# Shaping a nanobody against a PilZ domain protein

The target is a PilZ domain-containing protein from Spirochaetota, possibly a single domain of it. The site combines strands with neighboring loops, mixing hydrophobic and charged side chains.

Target sequence: MNTQDLRKEYRIPANELPPEYTRFTILLGHEHEAEVQTADLSLGGFGFITDRTLDDFIQGSRLVLYPLGRDQPLYGIVVHAATTDKGTRVGVQLQELGGYQEYRTAIQKILQHIDRTNQS

Starting nanobody: QVQLQESGGGLVQAGGSLRLSCAASGSTSGIALMGWYRQAPGKEREFVAAIAYSGRRFYADSVKGRFTISRDNAKNTVYLQMNSLKPEDTAVYYCAVFTSVPGGEMYWGQGTQVTVSS

Predicted structure:
């Protein structure tokens, strides 16, 4: 993993995230909300694990999601989903809508911290 | 396809109130989130507030405590009560609707002008 790479594709594992980004609530349809466990995230993407079934995460499906304690929605599109021994693993591409600018700023700060640590 | 009809914008003095409405029609099954964005001249469109079908509400920090969002699910209508308005709230306000099934879409209204004079 290239920790000096600040491009959209660099993924921060959950154990390096502030607590508010370790779990998200997702709105899958008009009646469904679920809490999910963050696997990793990046400037442009969000990966999570859930006990919900694969059927809820068809490629191209849209999600509204928000991290613990935040009041601004993020918007995403499912790009990949698979069953694993830890649950359903889902990858989401984030859209530049809702609270994305606050999210981007927070992730950039985390990436800067990681970069400074690796340069020390 | 979803059509959006906004109303309720206008001119108001600072400290005043306005109430925006937006009614969704057409293929409205699967509407998961309804809300409002705004765009001031020379600035990018920014999130204001949203409400999920479940009733969970979301607000931008700049409007918390002053704006209240609500929805009538039977009418597919979202409302934004804007109190304690400030000149910096001046913008075109856009209704936005997110659908969730399959290949869900983001739909936008044509916008309604809100002008807050000092």
């Amino acid at each position: 993993m290239n920790t000096q790479d600040l491009r959209k594709e660099y993924r921060i594992p959950a154990n390096e995230l502030p607590p508010e980004y370790t779990r998200f609530t997702i709105l899958l349809g008009h009646e469904h909300e679920a809490e999910v466990q963050t696997a990793d995230l990046s400037l442009g993407g969000f990966g999570f694990i859930t006990d919900r079934t694969l059927d809820d995460f068809i490629q191209g499906s849209r999600l509204v999601l928000y991290p613990l304690g935040r009041d601004q929605p993020l918007y995403g599109i499912v790009v990949h989903a698979a069953t694993t021994d830890k649950g359903t693993r889902v990858g989401v591409q984030l859209q530049e809508l809702g609270g994305y600018q606050e999210y981007r700023t927070a992730i950039q700060k985390i990436l800067q911290h990681i970069d400074r640590t690796n340069q020390s | 396809q979803v059509q959006l009809q906004e109303s309720g914008g206008g001119l108001v003095q600072a400290g005043g109130s306005l109430r925006l409405s937006c009614a969704a029609s057409g293929s409205t099954s699967g509407i998961a989130l309804m809300g409002w964005y705004r765009q001031a001249p020379g600035k990018e469109r920014e999130f204001v507030a949203a409400i999920a079908y479940s009733g969970r509400r979301f607000y931008a920090d700049s409007v918390k405590g002053r704006f209240t969002i609500s929805r009538d699910n039977a009418k597919n209508t979202v409302y934004l009560q804007m109190n304690s308005l400030k000149p910096e709230d001046t913008a075109v306000y856009y209704c936005a609707v997110f659908t969730s099934v399959p290949g869900g879409e983001m739909y936008w209204g044509q916008g309604t002008q809100v002008t807050v004079s000092s």

The structures and binding effects here are a prediction model's presumably reasonable guesses, and none has been measured. Numbering runs sequentially along each chain, without an antibody scheme. Each step mutates the working design, meaning the best binder so far.

## CDR1 and CDR3 against the target's strands

Step 1 is A32G+F98L+E105L. Binder Phe98 lies against target Arg62, Leu63, Val64 and Tyr75, while the other two residues make only glancing contact. Versus the working design, the variant is predicted to bind worse. Of those four partners, the new leucine keeps only Tyr75. It may be too small to span the patch, though the accompanying mutations could contribute.

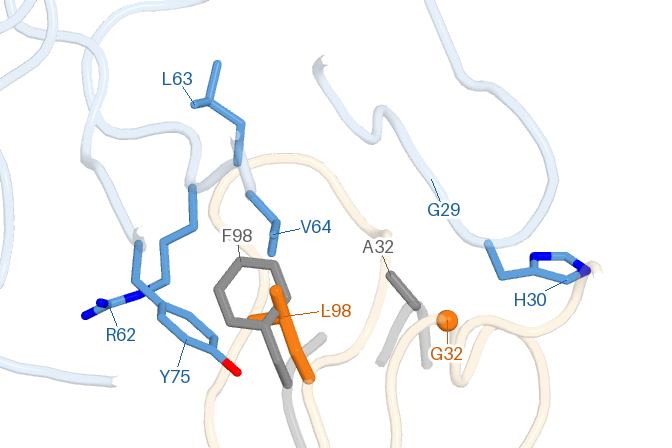
F98L and A32G near target His30, Arg62, Val64 and Tyr75, with old side chains gray, new ones orange and target residues blue. In every panel, a dashed line is a polar contact in that particular model; the description keeps to bonds found in a majority of the models.

Step 2 is L33D+Y53E+G104R. The original leucine covers target Val64, Pro73 and Tyr75, the tyrosine meets target His30 and Glu31, and the glycine's backbone hydrogen-bonds to target Arg62. In silico, affinity declines sharply, and the binder cannot be placed reliably. Each mutation is a plausible cause: one puts charge on a hydrophobic patch, and two bring like charges together.

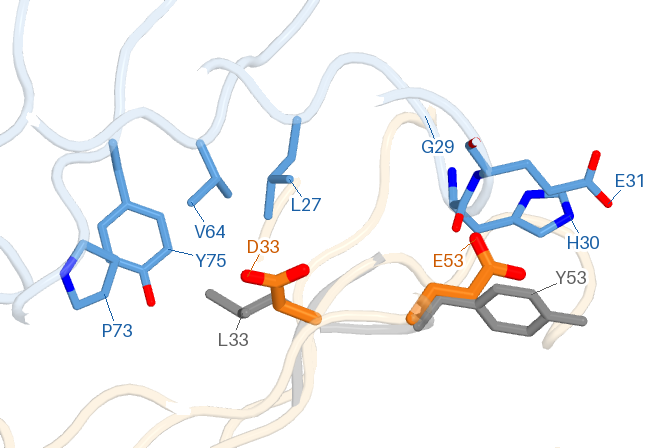
L33D and Y53E laid onto the earlier pose, near target His30, Glu31, Val64 and Pro73.

Step 3 is I31N+T99W+S100L+G103T. Binder Ile31 grazes target His30, binder Ser100 rests on target Gly29, and the others have no steady partner. The mutations leave the modelled hold looser. The asparagine hydrogen-bonds to target His30, and the new leucine reaches target Val64, which binder Leu33 loses. Added bulk in CDR3 may disturb existing packing.

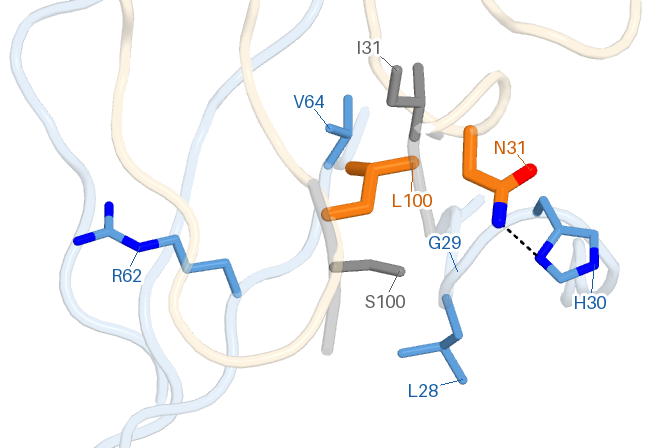
S100L and I31N near target Gly29, His30 and Val64.

Step 4 is R56W+F98W+S100W+G104E. Binder Arg56 lies against target Tyr66 and hydrogen-bonds to it, while the three CDR3 residues engage target Gly29, Arg62 to Val64, and Tyr75. If the binder takes on this set, its engagement will likely be severely impaired. No dependable pose emerges, so crowding by three tryptophans is only a guess.

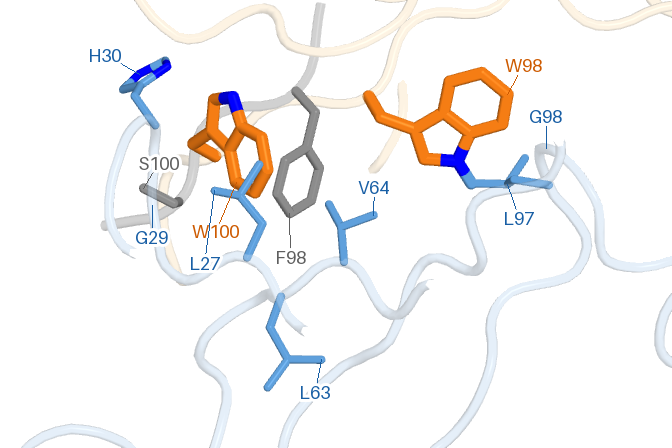
S100W and F98W with target Leu27, Gly29, Leu63 and Val64.

## CDR2 and the flanks of CDR3

Step 5 is A52T+M106L. Binder Ala52 brushes target Leu27 and Glu33, and binder Met106 leans on target Tyr75. Versus the working design, the pair is predicted to bind better, and it is carried forward. Both new side chains touch only lightly, but binder residues 100 to 102 gain packing against target Leu28, Leu63 and Asp56. The benefit may come indirectly, from CDR3 settling differently.

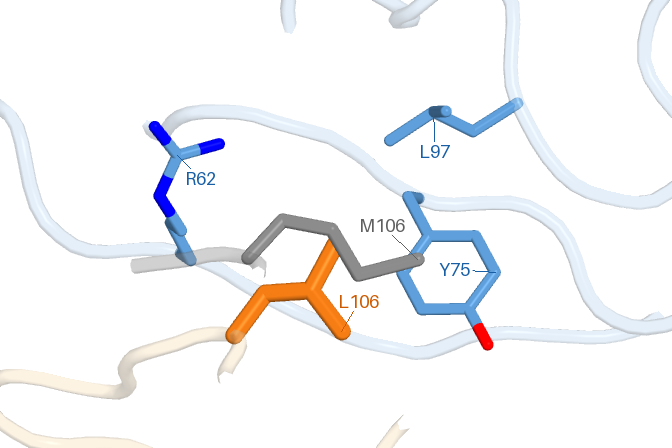
M106L beside target Arg62, Tyr75 and Leu97.

Step 6 is I31T+A50S+F58L+G104R. Binder Phe58 nests among target Tyr66, Asp71, Gln72 and Pro73, and binder Gly104 pairs backbones with target Arg62; the others make little or no contact. Computed affinity falls far below that of the working design, with no trustworthy pose. Losing the ring and placing arginine beside arginine are both plausible causes.

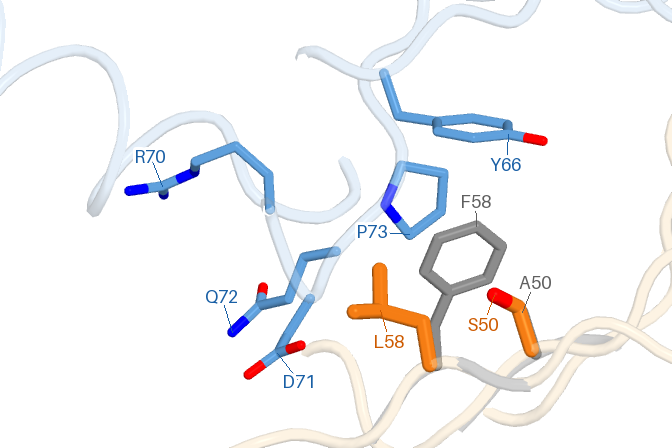
F58L and A50S laid onto the earlier pose, near target Tyr66, Asp71, Gln72 and Pro73.

Step 7 is S54R+T99S+S100A+G103I. In the binder, Ser54 skims target Glu33, Thr99 has no steady partner, Ser100 contacts target Leu28 and Gly29, and Gly103 grazes target Ser61. The mutations leave the predicted hold tighter, and all four are kept. The arginine now lies against target Glu33 and the isoleucine against target Ser61, while the alanine retains target Leu28. Complementary charge and added packing probably help, though no mutation is tested alone.

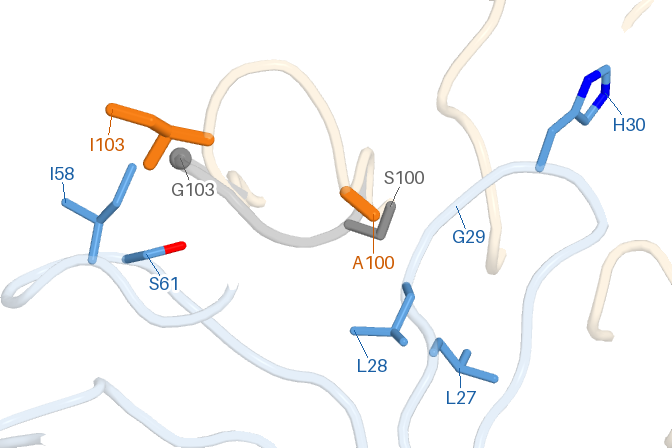
S100A and G103I near target Leu28, Gly29 and Ser61.

## The hydrophobic patch and the target's His30 loop

Step 8 is L33I+Y53D. Binder Leu33 now contacts target Leu27, Val64, Pro73 and Tyr75, and binder Tyr53 rests on target His30 and Glu31, hydrogen-bonding to the latter. With this pair, engagement will likely be greatly impaired. No reliable pose is found. Aspartate may repel the glutamate, and isoleucine, which branches nearer the backbone, may fit poorly despite being hydrophobic.

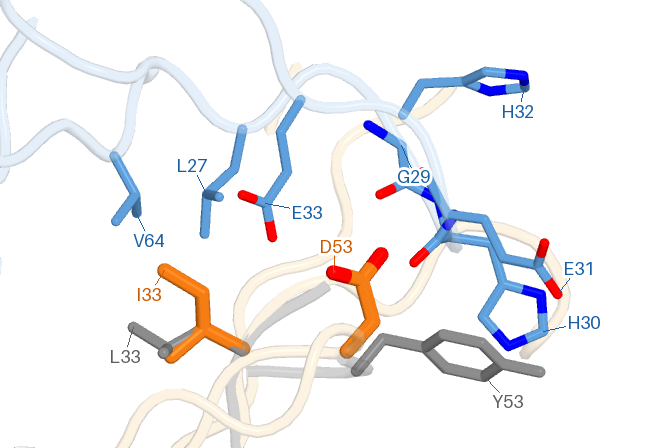
L33I and Y53D laid onto the earlier pose, near target Leu27, His30, Glu31 and Val64.

Step 9 is Y53H+Y59R+F98Y+E105D. The binder's rings at 53 and 98 cover the target's His30 loop and Arg62 strand, its Tyr59 brushes target Asp71 and Gln72, and its Glu105 forms a salt bridge with target Arg62. The variant is predicted to bind about as well as the working design and is not adopted. Histidine keeps the loop packing, tyrosine hydrogen-bonds to the backbone of target Arg62, and aspartate preserves the salt bridge. Retaining the rings and the charge seems to retain their roles.

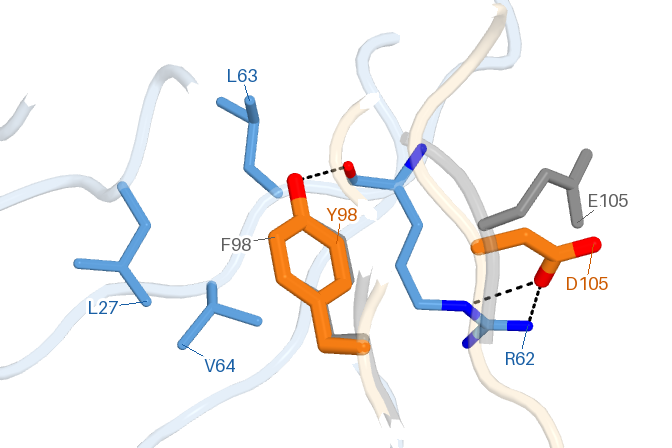
F98Y and E105D beside target Arg62, Leu63 and Val64.

Step 10 is G30L+L33S+Y59R. Binder Gly30 and Tyr59 touch target loops lightly, whereas binder Leu33 sits on the hydrophobic patch. In silico, affinity drops steeply, and the pose becomes uncertain. Y59R was tolerated in the previous combination, so suspicion falls on a small polar serine facing that patch, or on losing the glycine.

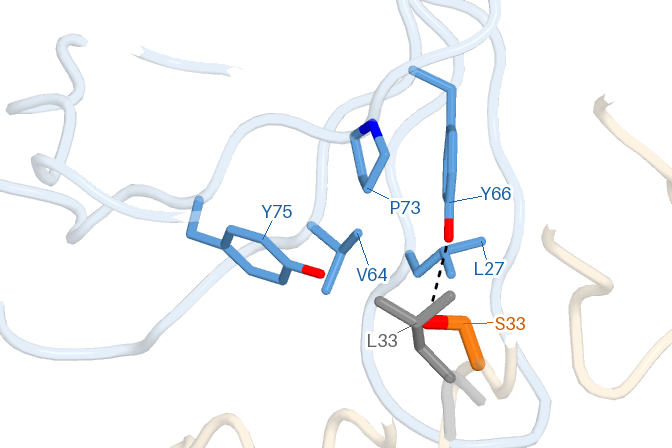
L33S with target Leu27, Val64, Pro73 and Tyr75.

Step 11 is A32I+Y59N+F98W. Binder Ala32 contacts target Leu27, binder Tyr59 skims the target's Asp71 loop, and binder Phe98 covers target Arg62 to Val64. The mutations leave the modelled hold much looser. Tryptophan keeps target Arg62 but shifts toward Tyr75 and Leu97, isoleucine reaches target Val64, and binder Leu33 loses target Leu27. The larger side chains may be crowding a close fit.

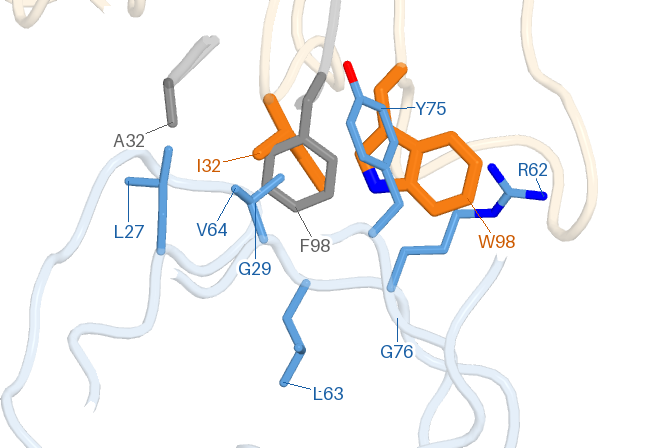
F98W and A32I near target Leu27, Arg62, Val64 and Tyr75.

Step 12 is G30N+Y53N. The glycine grazes target Gly29 and His30, and the tyrosine engages target His30 and Glu31. If the binder takes on both asparagines, its engagement will likely be much weaker. Binder Asn53 contacts target His30 and bonds to its backbone but loses target Glu31. A short amide may be a poor substitute for a ring, although replacing the glycine could also cost.

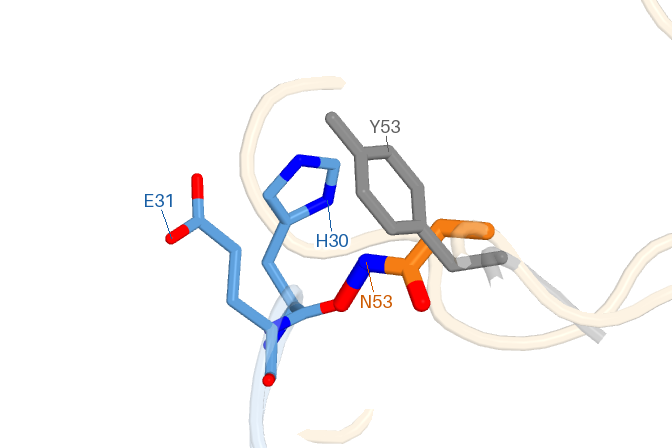
Y53N beside target His30 and Glu31.

## Around the target's Tyr66 and Arg62

Step 13 is R56K+V101A+P102G. Binder Arg56 lies on target Tyr66 and bonds to the backbone of target Arg70. The valine brushes target Leu28, and the proline has no steady contact. Versus the working design, the variant is predicted to bind better, and all three mutations are kept. Lysine stays on target Tyr66, while binder Ile103 takes over the backbone pairing with target Arg62 from binder Gly104. Exchanging proline for glycine may let CDR3 align more comfortably with the strand.

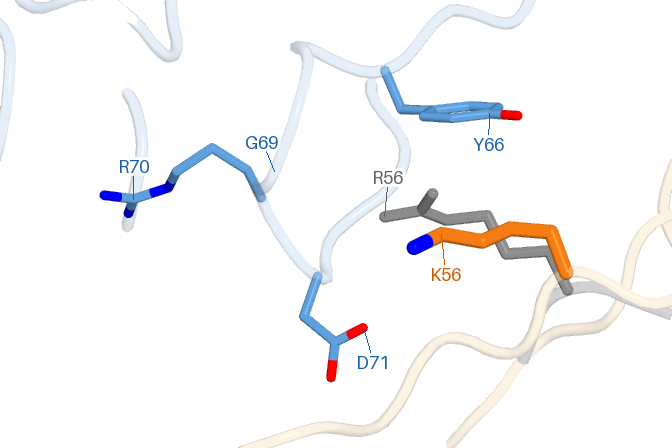
R56K near target Tyr66, Arg70 and Asp71.

Step 14 is K56D+F58L. Both original residues touch target Tyr66, and the phenylalanine also covers target Asp71 to Pro73. Computed affinity declines drastically, with no credible pose. F58L again accompanies a large loss, which suggests that the ring matters, but an aspartate near target Asp71 could also be repelled.

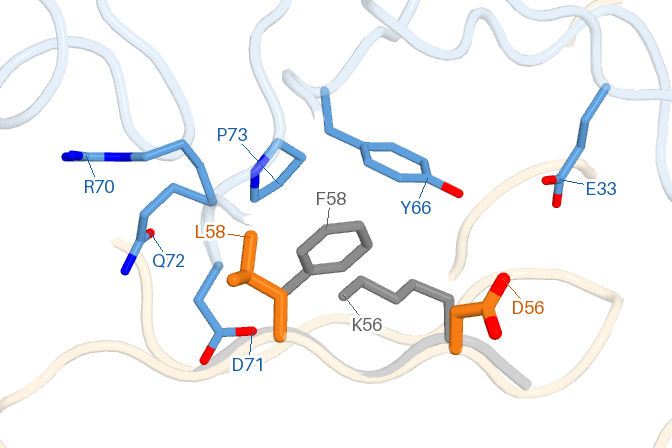
F58L and K56D laid onto the earlier pose, near target Tyr66, Asp71 and Pro73.

Step 15 is K56Y+G104Q. The lysine rests on target Tyr66, and the glycine's backbone still hydrogen-bonds to target Arg62. The pair leaves the predicted hold far looser. Both interactions disappear: the tyrosine merely grazes target Arg70, and the glutamine skims target Ser61 to Leu63. Position 56 may need a slender, flexible chain, and position 104 may lack room for any side chain.

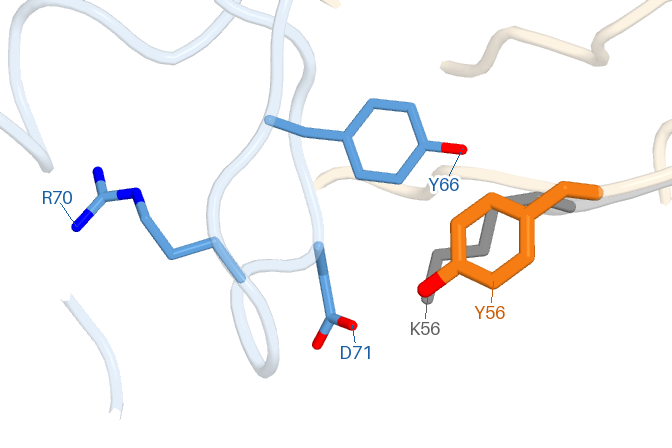
K56Y near target Tyr66, Arg70 and Asp71.

## CDR1 and CDR2 on the target's loops

Step 16 is G30L+F58Q+G104F. The two glycines lie by target His30 and Arg62 respectively, and the phenylalanine bridges target Tyr66 and the Asp71 loop. With these mutations, engagement is expected to be severely impaired. Lacking a reliable pose, we can only infer a cost from enlarging the glycines or trading a ring for a polar amide.

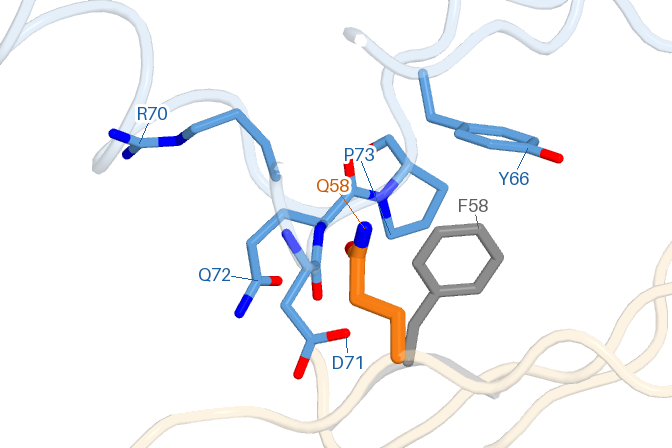
F58Q laid onto the earlier pose, near target Tyr66, Asp71, Gln72 and Pro73.

Step 17 is S29D+G30Y+R57K. The serine's backbone bonds to target His30, the glycine brushes the same loop, and the arginine grazes target Asp71. Versus the working design, the variant is predicted to bind worse. The backbone bond survives and the tyrosine adds little, while binder Ala32 loses target Leu27 and binder Phe98 loses target Leu63. Other contacts form, so CDR1 may be shifting into a less favorable position.

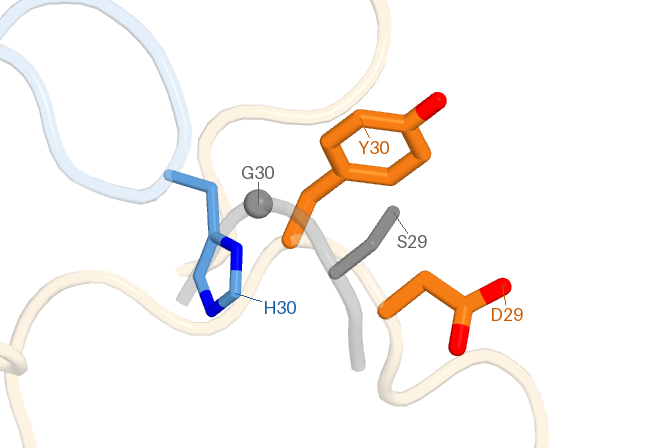
S29D and G30Y beside target His30.

## The interface as a whole

The best design comes from step 13 and carries A52T+S54R+R56K+T99S+S100A+V101A+P102G+G103I+M106L. It is predicted to bind far better than the starting nanobody, and its interface is modelled with confidence.

Final sequence: QVQLQESGGGLVQAGGSLRLSCAASGSTSGIALMGWYRQAPGKEREFVAAITYRGKRFYADSVKGRFTISRDNAKNTVYLQMNSLKPEDTAVYYCAVFSAAGIGELYWGQGTQVTVSS

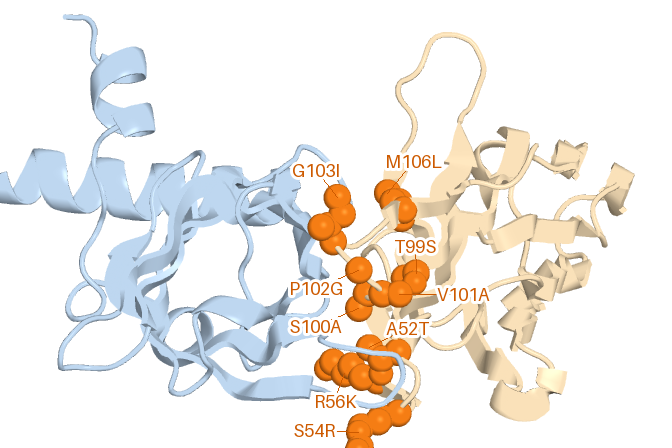
The final complex, with the target pale blue, the binder pale orange and side chains that differ from the start as orange spheres.

The predictions favor a close hydrophobic fit: binder Leu33 on target Leu27 and Pro73, binder Phe58 between target Tyr66 and Pro73, and a phenylalanine or perhaps tyrosine at binder position 98 on the target's Arg62 strand. Binder position 53 suits a ring, tyrosine or histidine, against target His30 and Glu31. The binder's framework adds packing through Tyr37, Phe47 and Trp108 and a salt bridge from Lys64 to target Asp71, although none of these was varied.

Around this core, the predictions favor positive side chains at binder positions 54 and 56, alanine at 32 and 100, and a flexible CDR3 that sets its Ile103 against target Ser61. They disfavor acids at binder positions 33, 53 and 56, tryptophan at 98, and replacing binder Leu33, Phe58, Gly30 or Gly104. Because every step combines mutations, these preferences are inferences from the combinations tried.